Side-chain swaps in a nanobody against an RCK C-terminal domain protein

The target is an RCK C-terminal domain-containing protein from unclassified Synechococcaceae.

Target sequence: MKDIAPVTMQVWIQPHSLYAGKRLSDIPLPEGCYLLGLVRDHRLLEDNSDLEIEINDYILAVALDPTHTAHLDSVLKRIEKHIEMTGAE

Starting nanobody, numbered sequentially along the chain: DVQLVESGGGVVQPGGSLRLSCVASGYSVRFMRFGWYRQAPGKEREKVAHIISASITDYADSAKGRFTISRDESKNTVYLQMNSLRPEDTAAYYCRARVYSTKKIYWGQGTLVTVSS

Structure prediction before any mutation:
Amino acid sequence: MKDIAPVTMQVWIQPHSLYAGKRLSDIPLPEGCYLLGLVRDHRLLEDNSDLEIEINDYILAVALDPTHTAHLDSVLKRIEKHIEMTGAE
Amino acid sequence: DVQLVESGGGVVQPGGSLRLSCVASGYSVRFMRFGWYRQAPGKEREKVAHIISASITDYADSAKGRFTISRDESKNTVYLQMNSLRPEDTAAYYCRARVYSTKKIYWGQGTLVTVSS
């Protein structure tokens, strides 16, 4: 039996999230990570279509290898203001 | 190739309980999400319960509080515990799996549940 177990997560889309107003397909997922859909208004919306992400959605995703969990979490939590403020250095 | 085999259906009186099993082969259940669906005669197939992962489940309003979906990785099996059964729960019940990475969908052949006095 191999011992790697996938880790699923729910990540809250905050008002300043990079992804508010974007589509699920716009998320640059790490290798071995996949979207499962999102929760909106306490309801699970499947990831079958290219849903538009709204503020206060929870994105559902899975990392097949648990060692990628931190990377997946950081990708899903990106914010626009921080990126502009830090510049390119 | 993934195969799903349901069992546990039967005839039961109103208020009774049944436990449905969906045994998967060809792939580990830990890499898939599962759902139970049902179809009554003359009706469209409808969602009953989903288990996305060990910690994330979702239920149709008609099932909440009465049905519980679970999975046992050691037996590569997904269950639906159905309590407080009603005549309107009478239907063919189907197990559905969807692989996380490929999104491929697999269906079982179904197991019949009849709730009648």

All structures and binding outcomes here are computational estimates, and none has been measured.

Step 1. Problem: Binder R33 forms a salt bridge with target E46 and a hydrogen bond to the target's L36 backbone, while binder I52 rests against target L36 and L44. What do the swaps R33N and I52A do? Solution: Predicted affinity stays about the same, so the starting design remains the parent, the best design so far. Both smaller residues only graze the target. Binder R98 loses its salt bridge to target D47, while binder I56 gains target L60. The contacts do not explain why these losses cost so little.

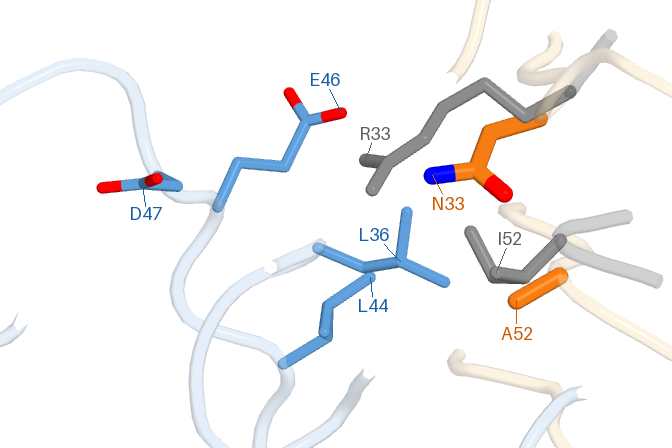
R33N and I52A with target L36, L44, E46 and D47, showing old side chains in gray, new ones in orange and target residues in blue. Dashes in these pictures mark polar contacts in a single prediction; some don't hold up in repeat predictions, and the text doesn't count them.

Step 2. Problem: Binder I56 brushes target T8 and Q10, and binder Y100, in CDR3, lies against target P6, L36, V62 and L64. How does I56Y with Y100H fare? Solution: It is a far poorer predicted binder, and the parent stays. No reliable binding pose emerges. Histidine may be too polar for that hydrophobic patch, but either swap could be responsible.

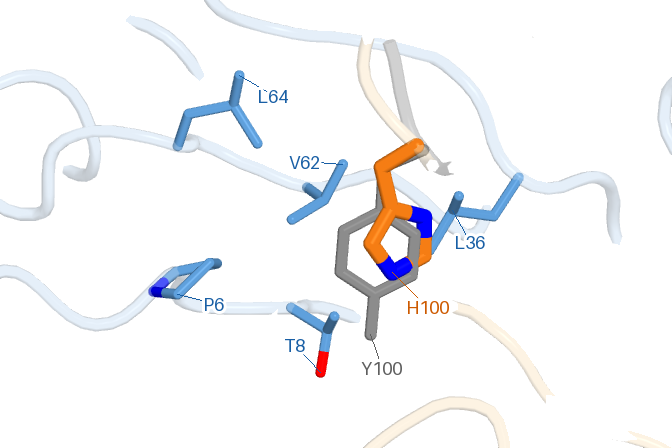
Y100H overlaid on the parent's pose, with target P6, T8, L36, V62 and L64.

Step 3. Problem: Binder I56 lightly touches target T8 and Q10, and binder S101 sits against target Y34. What follows from I56T and S101D? Solution: Predicted affinity falls steeply, and neither swap is kept. Threonine reduces hydrophobic surface and aspartate adds a charge, but the modelled complex is too uncertain to show which matters.

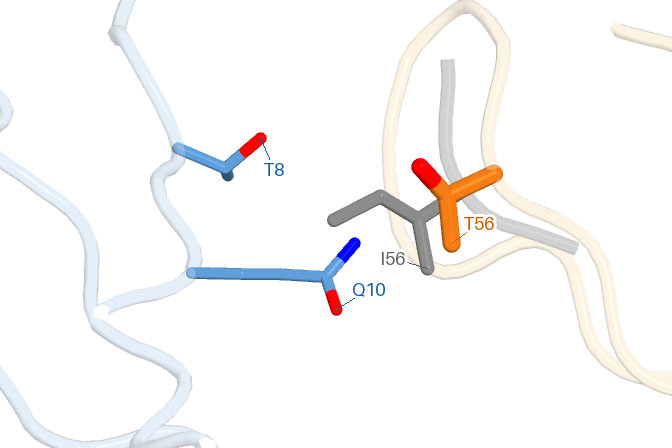
I56T overlaid on the parent's pose, with target T8 and Q10.

Step 4. Problem: Binder S53 nestles against target T8 and hydrogen-bonds to it. Binder R98 has a salt bridge to target D47 and a hydrogen bond to target N48. What happens with S53L and R98H? Solution: The pair is expected to hurt badly and is dropped. The binder cannot be placed with confidence. Leucine has no hydroxyl and histidine is mostly uncharged, so lost polar contacts are a plausible cause.

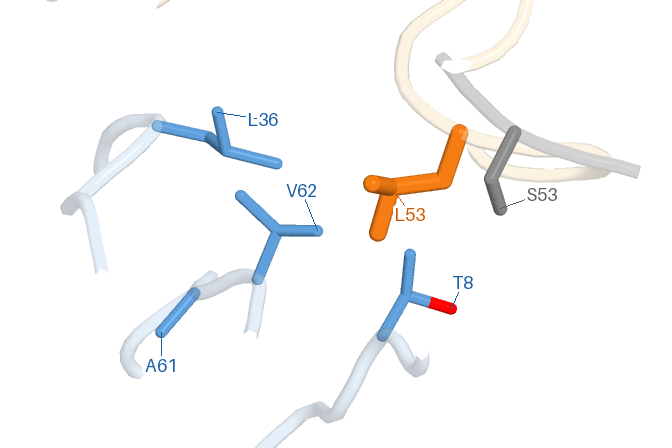
S53L with target T8, L36, A61 and V62.

Step 5. Problem: In the binder's CDR2, S53 bonds to target T8, and I56 skims target T8 and Q10. What is the effect of S53H with I56Y? Solution: Predicted affinity falls a long way, leaving the parent in place. There is no dependable pose to inspect, though the added rings may crowd the loop where it meets the target strand.

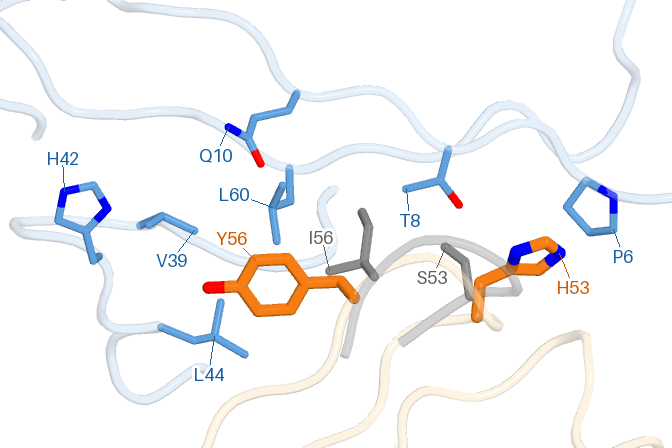
I56Y and S53H with target P6, T8, Q10, V39, H42, L44 and L60.

Step 6. Problem: Binder R30 hydrogen-bonds to the backbone of target I4, and binder Y100 covers target P6, L36, V62 and L64. How do R30Y and Y100P compare with the parent? Solution: They give a much poorer predicted binder with no settled pose, and are discarded. Proline removes the aromatic ring and restricts the backbone, which could disrupt CDR3, although R30Y may contribute.

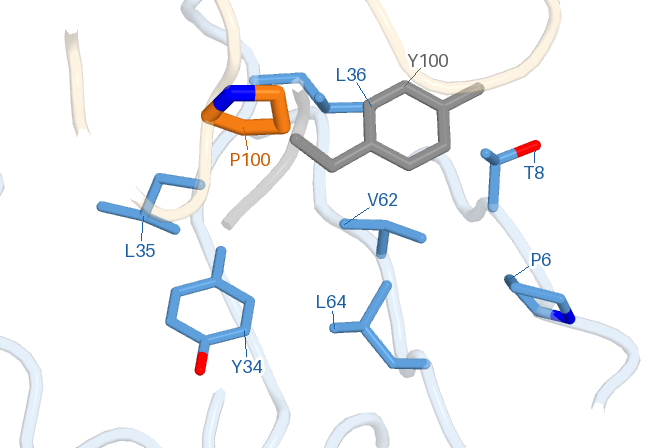
Y100P with target P6, T8, Y34, L35, L36, V62 and L64.

Step 7. Problem: In the binder's CDR1, R30 bonds to the backbone of target I4, and F31 leans on target P6. What comes of R30F with F31R? Solution: These swaps are expected to hurt greatly, so the parent stands. The new contacts cannot be read reliably. One possibility is that a charged arginine is a poor substitute for a ring lying against proline.

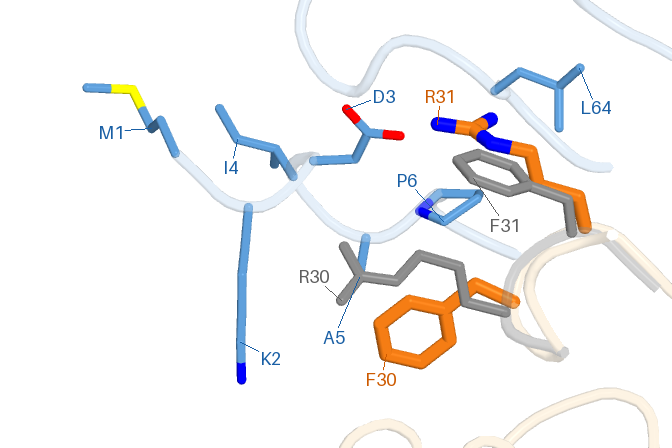
R30F and F31R with target M1, K2, D3, I4, A5, P6 and L64.

Step 8. Problem: Binder D58 lies against target L44, and binder Y100 against target P6, L36, V62 and L64. What do D58L and Y100F do? Solution: Predicted affinity rises, and this design becomes the parent. Binder L58 meets target V39, while binder F100 keeps the tyrosine's partners and adds target T8. Elsewhere, binder K47 hydrogen-bonds to the target's L44 backbone, binder I52 trades target L44 for L60, and binder I56 reaches target M9. Shedding a charge and a hydroxyl probably suits these nonpolar surfaces, though this step cannot divide the credit.

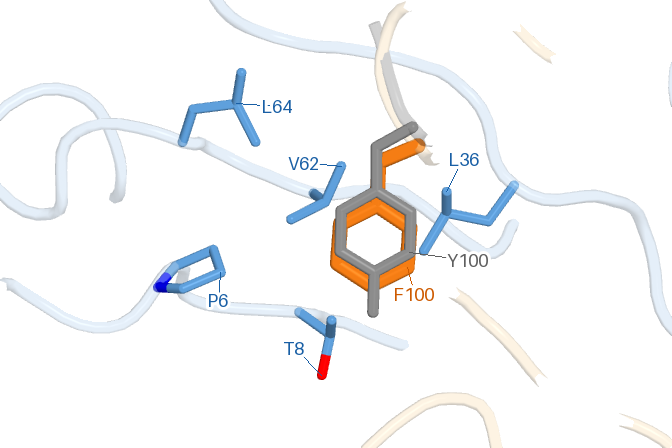
Y100F with target P6, T8, L36, V62 and L64.

Step 9. Problem: Binder R33 still pairs with target E46 and bonds to the backbone of target L36. How does R33I fare alone? Solution: It yields a better predicted binder and is carried forward. Binder I33 presses against target L36. Binder I52 gains target T8, and binder I56 gains target Q10 and L60, although binder K47 loses its hydrogen bond. Burying arginine means stripping water from a charge, so hydrophobic contact may be worth more here than the salt bridge.

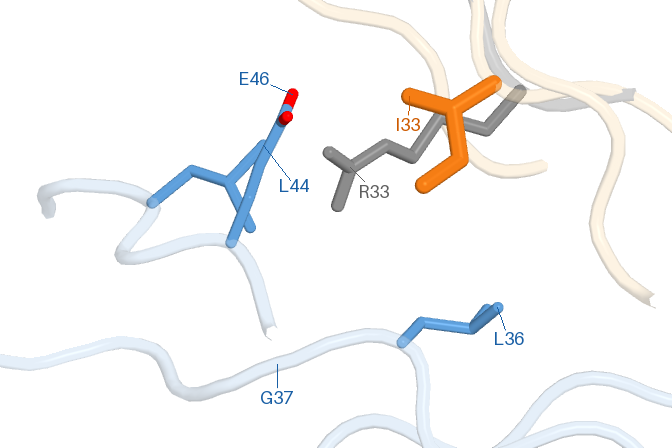
R33I with target L36, G37, L44 and E46.

Step 10. Problem: Binder L58 now touches target V39 and L44. What happens when L58D restores the original residue? Solution: Predicted affinity falls, so leucine stays. The aspartate touches target L44 and hydrogen-bonds to its backbone but loses target V39, and binder F100 loses target T8. This lone swap shows that the predictions prefer leucine, probably because a hydrogen bond does not repay placing a charge beside hydrophobic side chains.

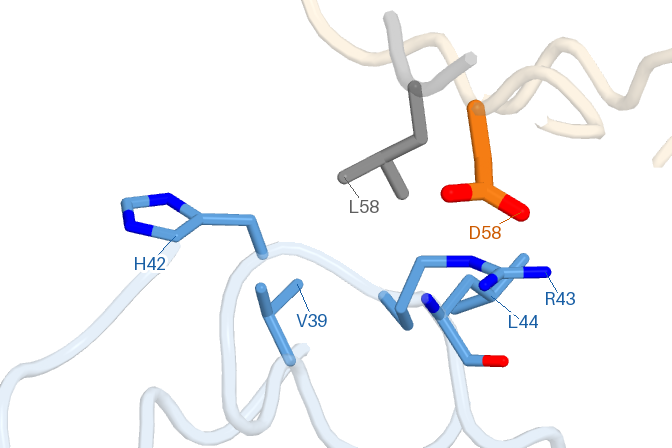
L58D with target V39, H42, R43 and L44.

Step 11. Problem: Binder R30 bonds to the backbone of target I4 and contacts target P6, while binder S53 touches and bonds to target T8. What results from R30Q and S53V? Solution: The variant is a far poorer predicted binder and is set aside. Binder Q30 still touches target P6, and binder V53 target T8, but the hydrogen bonds vanish. Binder I52 shifts from target T8 to L44, and binder I56 loses target Q10 and L60. Branched valine may unsettle CDR2, though its effect is not isolated.

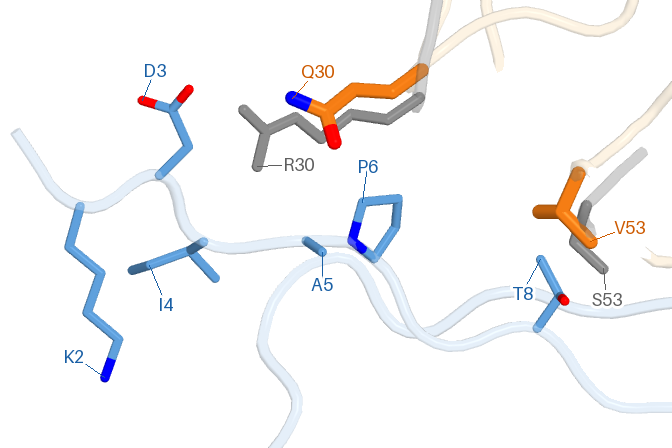
R30Q and S53V with target K2, D3, I4, A5, P6 and T8.

Step 12. Problem: Binder F31 rests on target P6, and binder S53 both touches and bonds to target T8. What about F31Y with S53N? Solution: The pair is expected to hurt and is not kept. Binder Y31 retains target P6 and adds a hydrogen bond to the target's I4 backbone, while binder N53 bonds to target T8 without the close packing. Binder K47 regains its bond to target L44, but binder F100 loses target L64. Lost packing seems to outweigh the added hydrogen bonds.

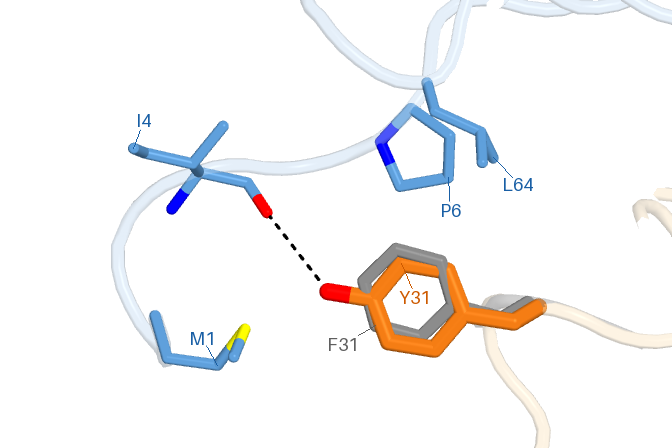
F31Y with target M1, I4, P6 and L64.

Step 13. Problem: Binder R30 engages target P6 and the I4 backbone, and binder S101 touches target Y34. How do R30I and S101D change things? Solution: Predicted affinity rises, and both swaps enter the parent. Binder I30 gives up the hydrogen bond and lies along target A5 and P6. Binder D101 contacts target Y34 and L64, and binder K47 bonds to the target's L44 backbone again. Isoleucine plausibly suits that nonpolar stretch of loop, but either swap could supply the gain. S101D also appears in step 3, a reminder not to judge a swap by one pairing.

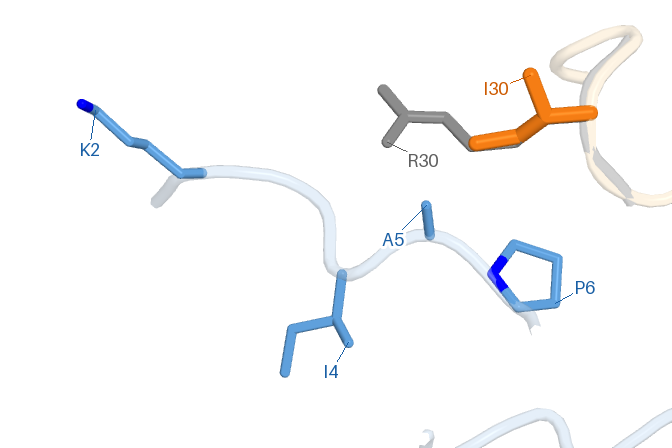
R30I with target K2, I4, A5 and P6.

Step 14. Problem: Binder I56 now spans target T8, M9, Q10 and L60, and binder F100 covers target P6, T8, L36, V62 and L64. What do I56L and F100I do? Solution: They make a much poorer predicted binder, and the parent holds. Binder L56 keeps only target L60, while binder I100 gains target Y34 but loses P6 and T8. Hydrogen bonds from binder S53 to target T8 and binder K103 to the target's L35 backbone disappear, although binder R98 gains one to the target's L36 backbone. Both swaps stay hydrophobic, which suggests that shape matters too.

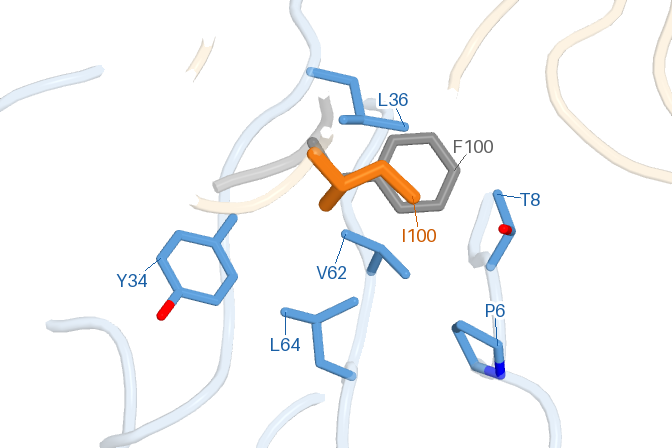
F100I with target P6, T8, Y34, L36, V62 and L64.

Step 15. Problem: Binder H50 sits against target L44, and binder R96 forms a salt bridge with target E46. Where do H50Q and R96Y lead? Solution: Predicted affinity falls, and both are dropped. Binder Q50 still touches target L44, and binder Y96 hydrogen-bonds to target E46. Losing the charge pair, the histidine ring or both could account for the decline.

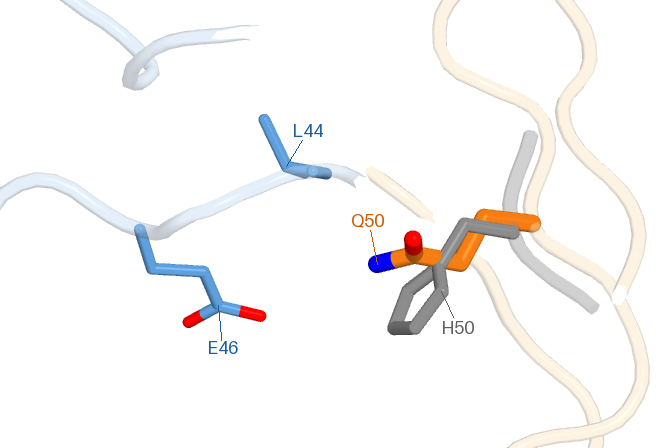
H50Q with target L44 and E46.

Step 16. Problem: Binder I30 lies on target A5 and P6. What does I30M do? Solution: It is expected to make little difference, so the parent keeps isoleucine. Methionine only skims those residues, while binder F31 gains target L64, which may compensate.

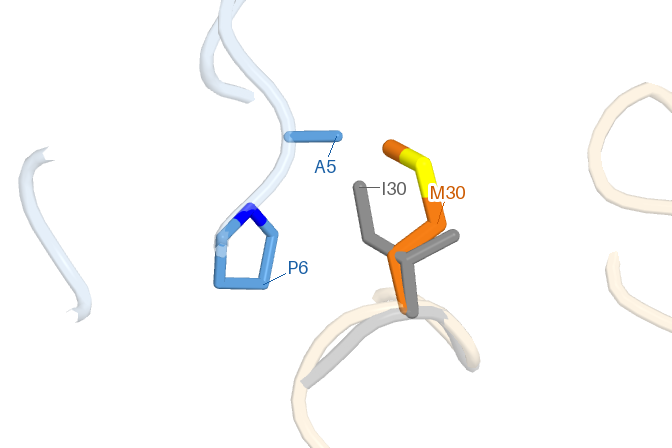
I30M with target A5 and P6.

Step 17. Problem: Binder S53 touches and bonds to target T8, and binder L58 contacts target V39 and L44. How does S53G with L58A fare? Solution: Predicted affinity falls sharply, and the parent is retained. Binder G53 hardly reaches target T8, and binder A58 has no lasting contact. Binder K47 loses its hydrogen bond, binder I52 trades target L60 for L44, and binder I56 loses target T8. The new residues are probably too small to fill their sites.

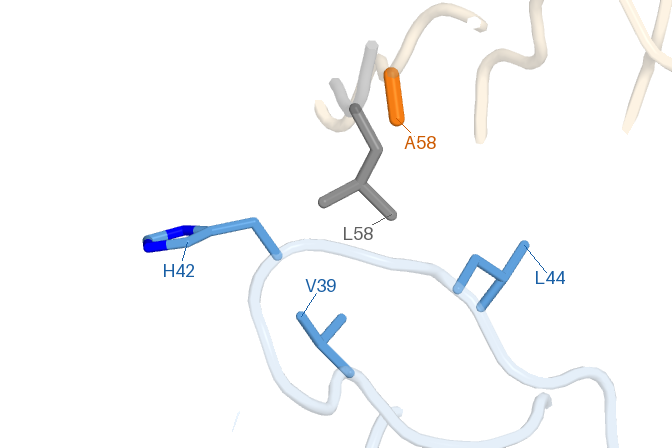
L58A with target V39, H42 and L44.

Step 18. Problem: Binder H50 touches target L44, and binder D101 touches target Y34 and L64. What follows from H50N and D101Y? Solution: The result is a poorer predicted binder and is not carried forward. Both new residues keep the same partners, and binder F31 adds target L64, so the contacts leave the decline unexplained.

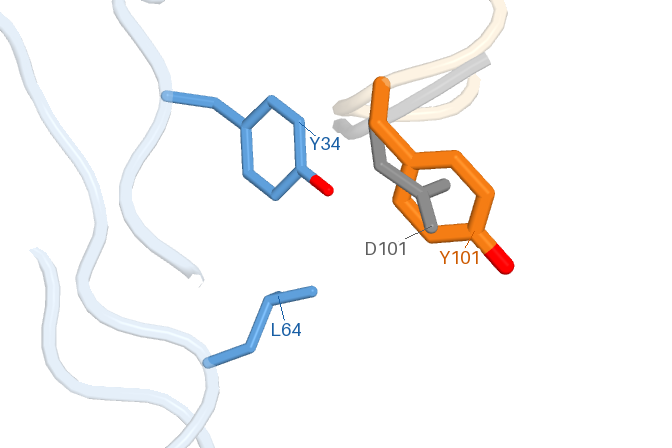
D101Y with target Y34 and L64.

Step 19. Problem: Binder S53 fits against target T8 and hydrogen-bonds to it. What does S53Y do by itself? Solution: It is expected to hurt severely, so serine stays. The tyrosine lies on target A5 and P6 and bonds to target T8 through backbone, while binder I56 loses target T8 and M9. The large ring probably disturbs the fit of CDR2 along that strand.

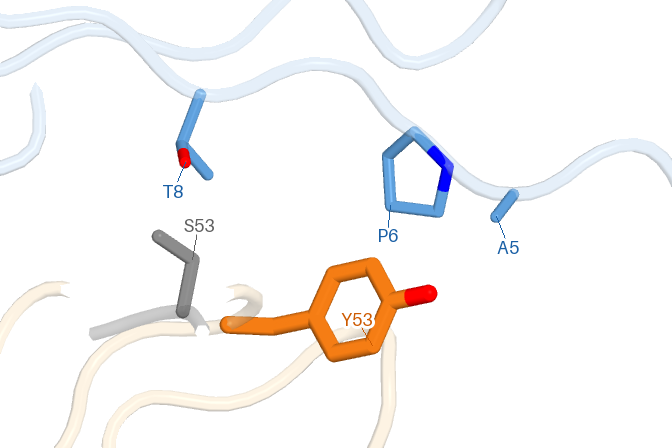
S53Y with target A5, P6 and T8.

The best design overall comes from step 13 and carries R30I, R33I, D58L, Y100F and S101D. It is a far better predicted binder than the start, with a confidently modelled interface.

Final sequence: DVQLVESGGGVVQPGGSLRLSCVASGYSVIFMIFGWYRQAPGKEREKVAHIISASITLYADSAKGRFTISRDESKNTVYLQMNSLRPEDTAAYYCRARVFDTKKIYWGQGTLVTVSS

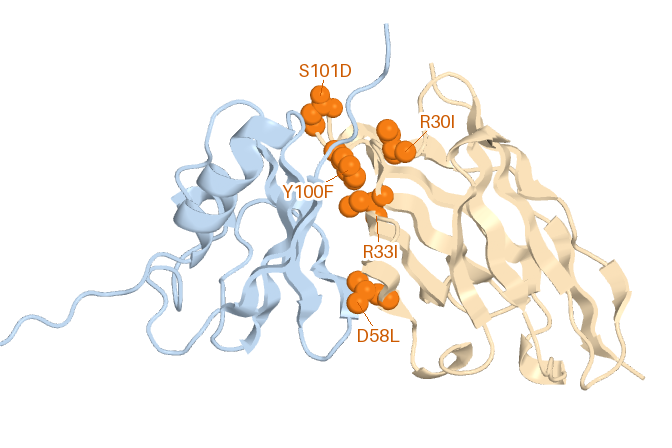
The whole final complex, with the target in pale blue, the binder in pale orange and side chains that differ from the start as orange spheres.

The predictions favor a binder that covers this target's hydrophobic surface with well-fitted nonpolar side chains. Single swaps support binder I33 on target L36 and binder L58 on target V39 and L44, each over a charged residue. Paired swaps suggest a phenyl ring at binder position 100 for the patch around target P6, L36, V62 and L64, and isoleucine at binder position 56 along target T8 to Q10. Binder I30 and F31 cover the target loop at A5 and P6, with methionine serving about equally well at position 30.

Among polar residues, the predictions favor a small serine at binder position 53, both touching and hydrogen-bonding to target T8. Every variant replacing it fares worse, though only tyrosine is tested alone. The favored design also keeps binder H50 and K47 at target L44, binder D101 beside target Y34 and L64, hydrogen bonds from binder R98 and K103 to the target backbone, and salt bridges from binder R96 to target E46 and binder D61 to target R43.

The predictions argue against bulk at binder position 53, a return to the original charges at 33 and 58 and, less certainly, replacing binder H50, I56 or F100. They also discourage giving up close packing for the sake of an extra hydrogen bond.